Design review of a minibinder against a Rhodospirillales ester cyclase

The starting design was a 67-residue minibinder that laid its strands and adjoining loops across a helix and nearby loops of the target, an ester cyclase from Rhodospirillales.

Target sequence: MALLRATKAKSREGSVSDQTESHKALIRAHYEATINHFDPAKIDAQVAPDFVDHGSPGEAVRGPTGVKSQIASLHAAFPDLHVVVVDMIAEGDRVAVRSRFRGTHRGPFRGITPTGARIDVTGTFFWAIERGRIKERWGLLDTQCLLRQLGVP

Starting design: MARTKEMDVTIDGETRRVWVTELPFKVDGRPPVVAQDAEGRAVFLDRTALDDPDLAAKVEAAVEASR

All structures and changes in binding described here were computed, and none was confirmed by measurement.

Binder T21, L23, Q36, A42 and F44 lay along the target helix carrying K68, A72, S73, H75 and A76. On one side, binder F25, V27, P32 and F44 gathered around target F38. On the other, binder W19 and Q36 met target loop residue P108, while binder A38 and E39 made backbone hydrogen bonds to that loop. Each variant was made from the incumbent, the best design so far, and compared with it.

The first variant was A2W+Q36I+A38S+F44Q. Binder A2 had touched target P79, Q36 and A38 had hydrogen-bonded to the backbone of target S73 and G111 respectively, and F44 had rested against target F38, K68 and A72. The variant scored far below the starting design and could not be placed reliably on the target. Losing both a polar anchor and an aromatic contact may have been responsible.

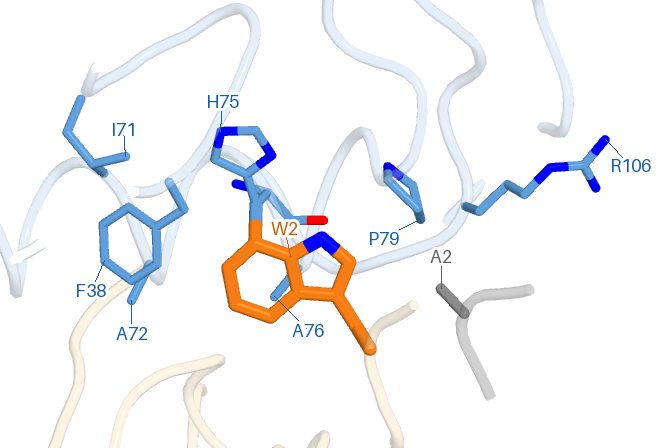
Binder A2W near target H75, A76 and P79, with the old side chain gray, the new one orange and target residues blue. Throughout, dashed lines are the polar contacts of just the one model drawn; the text counts only contacts that most of the models share.

In V34M+Q36R+D37I+E39Q, binder V34 had only grazed target A72 and A76, and D37 target P108, while Q36 and E39 had hydrogen-bonded to target S73 and R110 respectively. Predicted affinity was much lower, with no dependable pose. Longer side chains at 34 and 36 may have crowded the target helix.

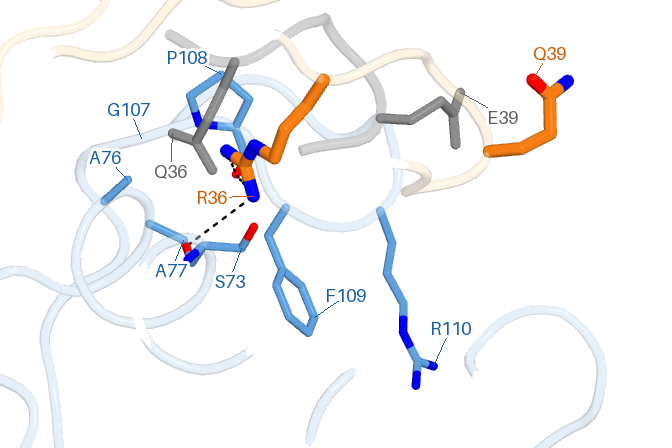
Binder Q36R and E39Q with target S73, A76, P108 and R110.

T21L changed a single binder strand residue that sat against target A76. It ranked far better and became the incumbent. Leucine kept that contact, plausibly suiting the alanine methyl group better than a partly polar threonine did in this pose. Neighbors adjusted too: binder V34 settled on target A72, and E39 and A42 gained backbone hydrogen bonds to target G111 and S73 respectively. Binder A2 left target P79, W19 left target P108, and Q36 lost its bond to target S73. The benefit may therefore have come from the overall seating.

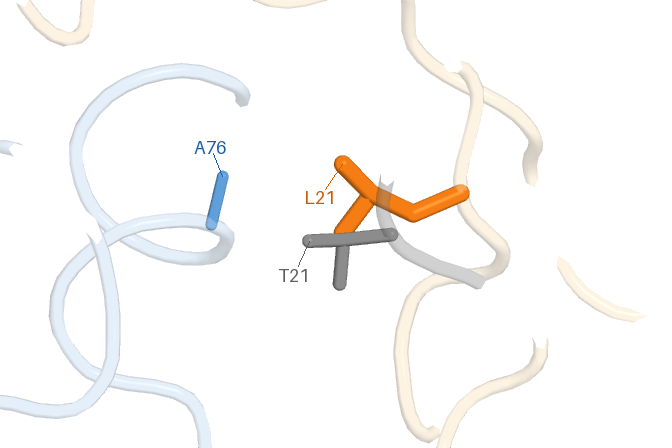
Binder T21L beside target A76.

F44M replaced the binder ring that now touched target F38, P40 and K68. The mutation was predicted to weaken binding. Methionine kept a backbone hydrogen bond to target S69 and touched target F38, K68, S69 and A72, but missed P40. The pose shifted, costing binder F25 its contact with target H37 and binder E39 its bond to target R110. In this background, the rigid ring probably supported the pose better.

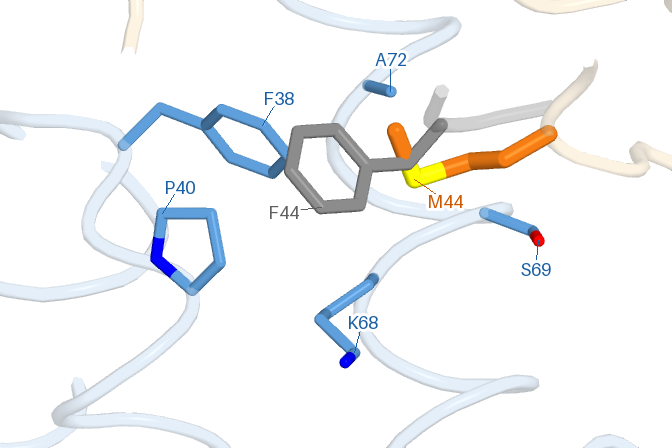
Binder F44M among target F38, P40, K68, S69 and A72.

A2I+A42S+F44M combined that methionine with changes at binder A2, now without a steady partner, and A42, which lay against target A72 and S73. The predicted effect was strongly negative. No convincing complex emerged, whereas F44M alone had given one, suggesting that at least one added mutation contributed.

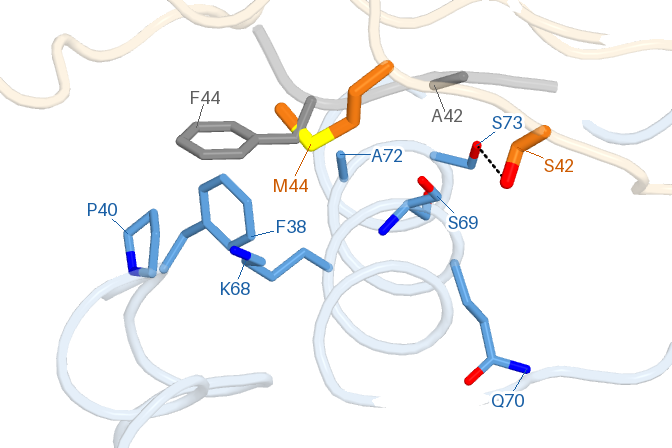
Binder F44M and A42S with target F38, K68, S69, A72 and S73.

Next came L23K+D37I+E39D+F44I. Binder L23 had touched target F38 and H75, F44 had shared the target F38 patch, D37 had brushed target P108, and E39 had bonded to the backbone of target R110 and G111. This variant ranked far worse, and its placement was uncertain. A new charge and a smaller side chain beside target F38 could both have disturbed nonpolar packing.

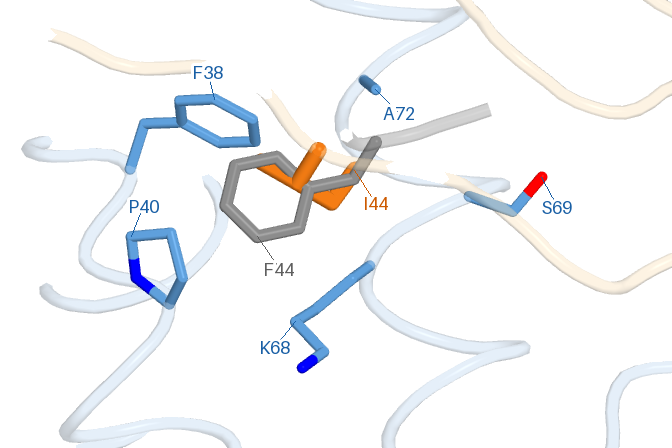
Binder F44I with target F38, P40 and K68.

A38P altered a binder loop residue that by then only skimmed target P108. It scored far below the incumbent and gave no reliable pose. So slight a contact did not explain the result. Proline restricts the backbone and removes its amide hydrogen, which the loop may not have tolerated in this setting.

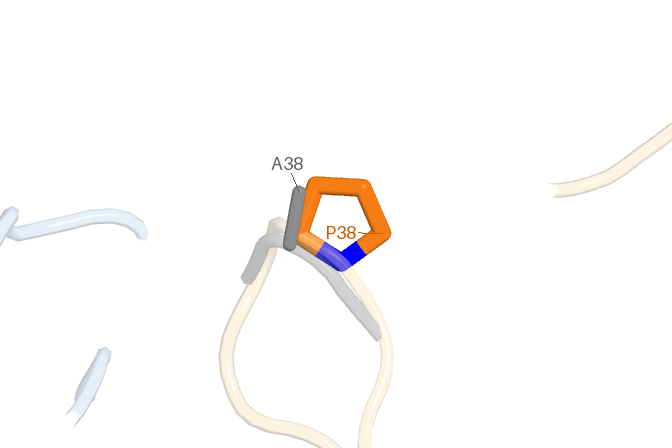
Binder A38P laid onto the incumbent's pose, with no target residue close enough to be drawn.

A42S added a hydroxyl to the binder alanine resting on target A72 and S73. Predicted affinity fell sharply, and the binder had no well-defined position. With the strands seated as they were, the hydroxyl may have lacked room or a hydrogen-bond partner.

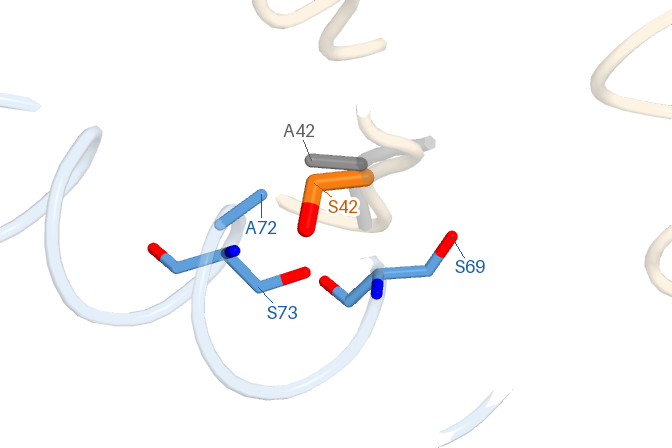
Binder A42S laid onto the incumbent's pose beside target S69, A72 and S73.

P32M+V34A+F44Y+A65N changed binder P32 and F44, both against target F38, along with V34 on target A72 and A65, which scarcely reached target T65. The combination was predicted to weaken binding greatly. No trustworthy pose remained, perhaps because neighboring nonpolar contacts were reshaped at once.

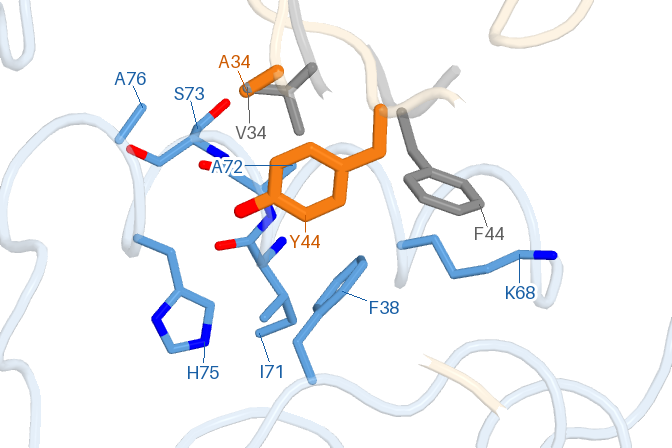
Binder F44Y and V34A laid onto the incumbent's pose near target F38, K68 and A72.

In P32I+D37G+A42S, binder P32 had leaned on target F38, D37 had grazed target P108, and A42 had met target A72 and S73. The variant ranked far worse, without a settled pose. A42S alone had done the same in this background, so little could be learned about the other mutations.

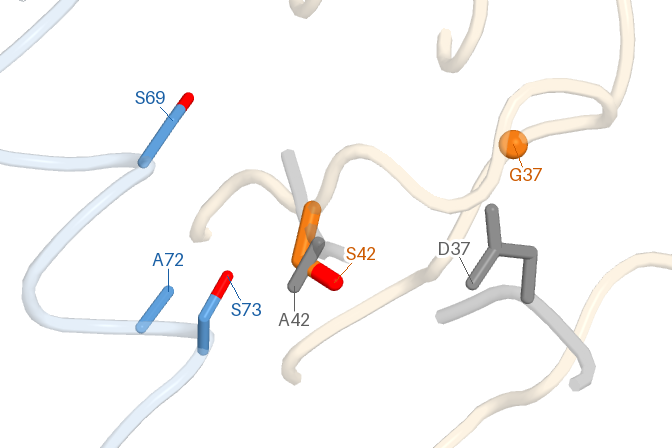
Binder A42S and D37G laid onto the incumbent's pose, with target S69, A72 and S73.

L21S+A38P+A42S replaced the binder leucine on target A76, the alanine near target P108 and the alanine on target A72 and S73. Predicted affinity was higher, and all three mutations were carried forward. The pose shifted: binder S42 hydrogen-bonded to the backbone of target S69, while S21 and P38 made only glancing contacts. Binder T4 and W19 reached target P108, and W19 also met target G111. In exchange, binder L23, F25 and P32 lost contact with target H75, H37 and F38 respectively.

A38P and A42S had each scored far below the same incumbent alone. A smaller residue at 21 may have let the binder reseat so that both fitted, although that pair was never tried without L21S.

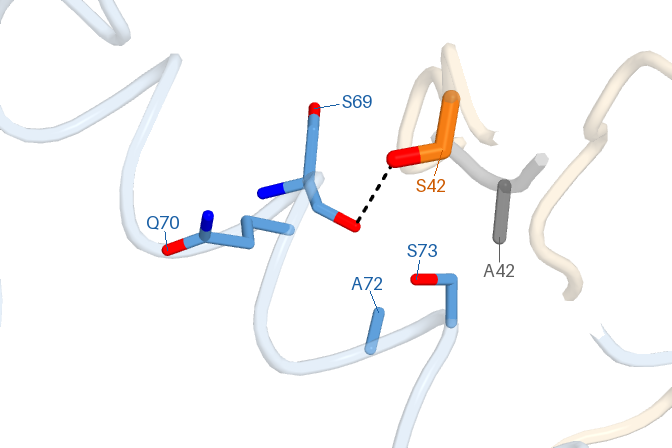
Binder A42S with target S69, Q70, A72 and S73.

A2I+F44M+A49D+D51E followed. Binder F44 had been touching target F38, P40, K68, S69 and A72, whereas binder A2, A49 and D51 had no lasting contacts. The variant scored above the incumbent and replaced it. Binder I2 lay against target P79 and G107 and formed a backbone hydrogen bond with target R106. Binder M44 kept the ring's partners except target P40, and D49 and E51 found no steady partner. Binder V27 and P32 gained contact with target F38, L23 traded target F38 for H75, and P24 left target H75 and P79.

The new foothold at binder position 2 was a plausible source of the gain, but it was not isolated. A2I and F44M had ranked far worse alongside A42S before binder S21 and P38 were present, so their value appeared to depend on context.

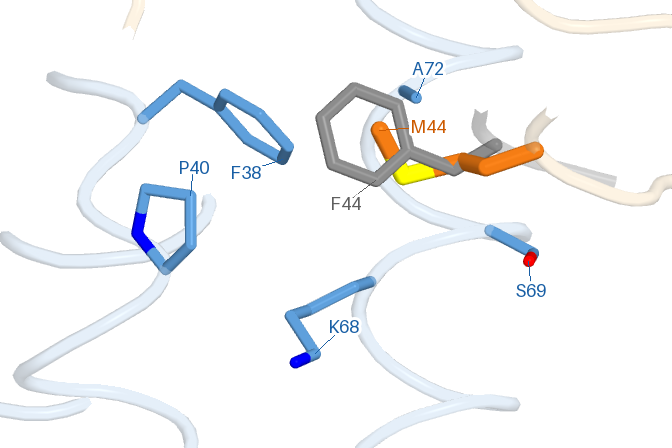
Binder F44M beside target F38, P40, K68, S69 and A72.

In Q36R+R41L+V43E, binder Q36 had touched target S73 and hydrogen-bonded to the backbone of target P108 and R110. Binder R41 and V43 had only brushed target G58 and S69 respectively. The predicted effect was strongly negative, leaving no credible pose. Arginine may have been unable to reproduce the glutamine's bridge between helix and loop, though the other mutations could have contributed.

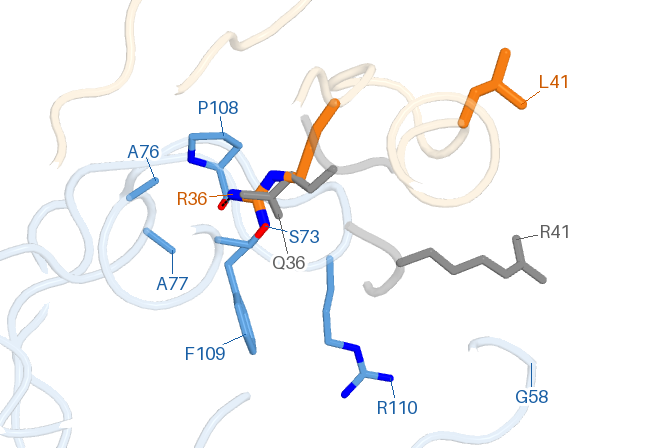
Binder Q36R and R41L with target G58, S73, P108 and R110.

M1F+I2L+T4V altered the binder's N-terminus, where M1 touched target R106 and P114, I2 held target P79, R106 and G107, and T4 met target P108. It ranked far worse. Binder F1 and V4 kept their predecessors' partners, but L2 lay on target A76 and P79, without the G107 contact or the backbone bond to R106. This suggested that isoleucine's branching helped align the backbone with the target loop, though I2L was not tested alone.

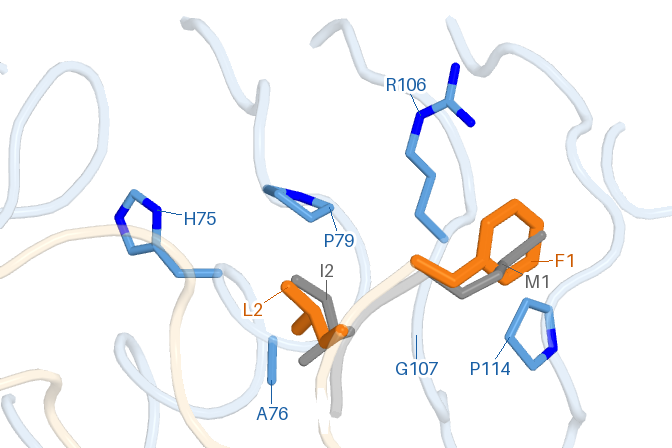
Binder I2L and M1F with target A76, P79, R106, G107 and P114.

L23E put glutamate in place of the binder leucine covering target A72, H75 and A76. The mutation was predicted to weaken binding substantially, and no reliable complex was found. Burying a carboxylate against the target's alanines would probably cost hydration while giving up nonpolar packing.

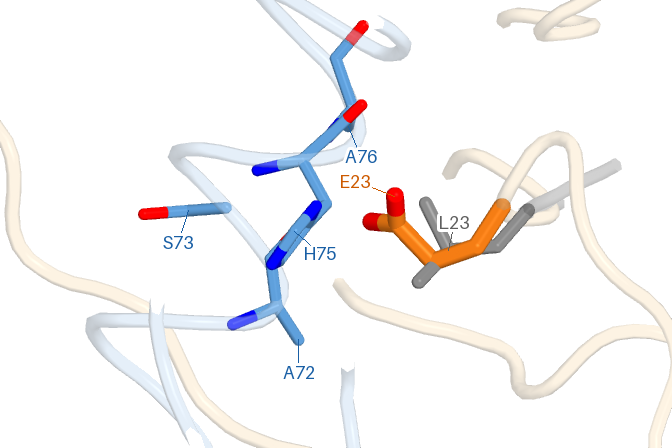
Binder L23E laid onto the incumbent's pose near target A72, H75 and A76.

M1V shortened the binder residue lying against target R106 and P114. It scored about level with the incumbent, which was retained. Valine only grazed target R106, so the methionine's contacts seemed to contribute little.

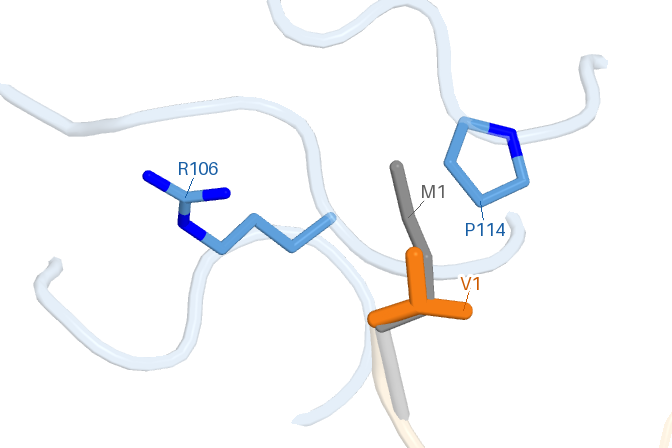
Binder M1V with target R106 and P114.

V27I+P38A+G40L+R41M changed binder V27, which sat on target F38 and P40, plus P38 and G40, both lightly touching target R110, and R41, near target G58. Predicted affinity was much lower. Binder I27 and A38 kept the same partners, L40 brushed target Q70 and R110, M41 had no steady contact, and P32 lost target F38. These modest differences did not readily explain so large a drop; replacing proline and glycine may have changed the turn's preferred shape.

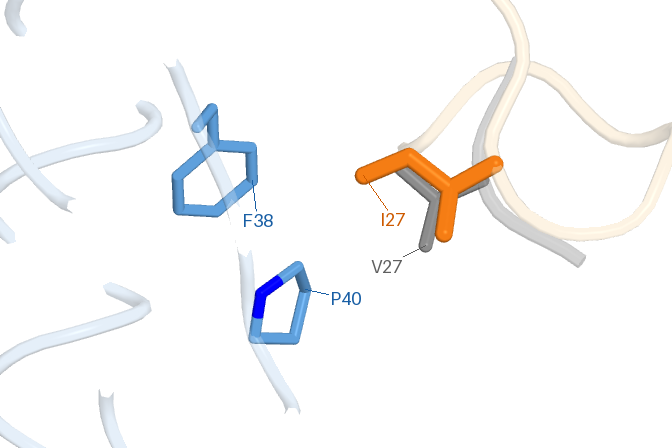
Binder V27I beside target F38 and P40.

In T4S+V34A+E39D+S42E, binder T4 had touched target P108, V34 had covered target A72 and S73, E39 had skimmed target R110, and S42 had hydrogen-bonded to the backbone of target S69 and Q70. The variant scored far below the incumbent and could not be positioned with confidence. Glutamate is longer than serine and cannot replace its hydroxyl as a donor, which, with reduced packing at binder position 34, offered a likely explanation.

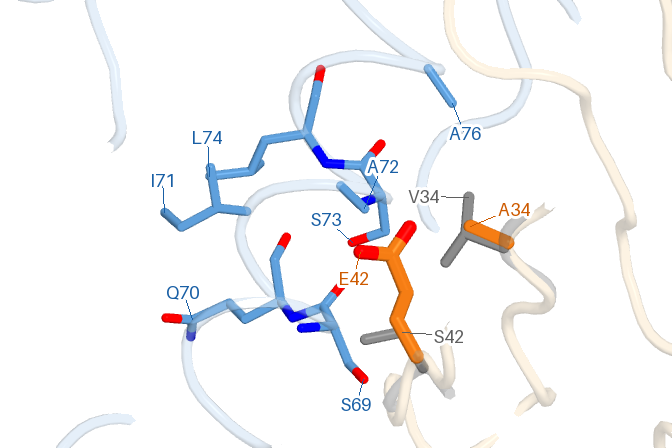
Binder S42E and V34A laid onto the incumbent's pose near target S69, Q70, A72 and S73.

The best design overall carried A2I+T21S+A38P+A42S+F44M+A49D+D51E. It ranked far better than the start, and its interface was predicted with confidence.

Final design: MIRTKEMDVTIDGETRRVWVSELPFKVDGRPPVVAQDPEGRSVMLDRTDLEDPDLAAKVEAAVEASR

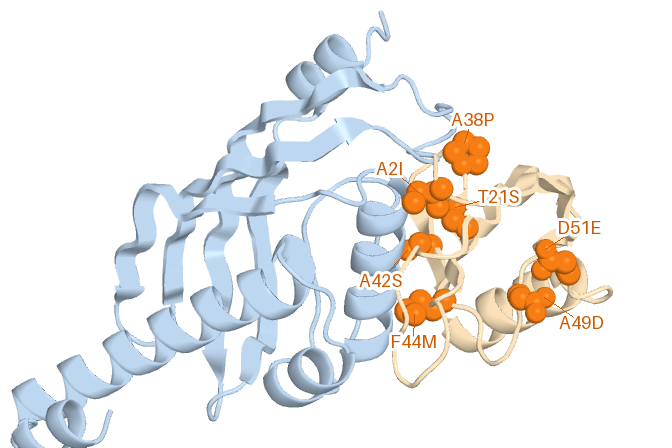
The whole final complex, with the target pale blue, the binder pale orange and side chains that differ from the start as orange spheres.

The predictions favored nonpolar cover for target F38 and the helix face around A72 and A76, supplied by binder L23, F25, V27, P32, V34 and position 44, where phenylalanine or methionine served depending on context. At the target loop around P108, they favored packing from binder T4 and W19, with an isoleucine at 2 that touched target P79 and paired its backbone with target R106. The favored polar anchors were neutral side chains bonding to target backbone: binder Q36 to target P108 and R110, and binder S42 to target S69 and Q70. Serine at 42 was favored only together with binder S21 and P38, so these are best treated as a set.

The clearest thing to avoid was a charge at binder position 23. Variants that replaced binder Q36, P32 or V34, enlarged G40 or put glutamate at 42 also ranked far worse, although always with other mutations present. Binder position 1 tolerated a smaller side chain. Overall, the predictions favored side chains that suited one shared pose, even when some had ranked worse alone.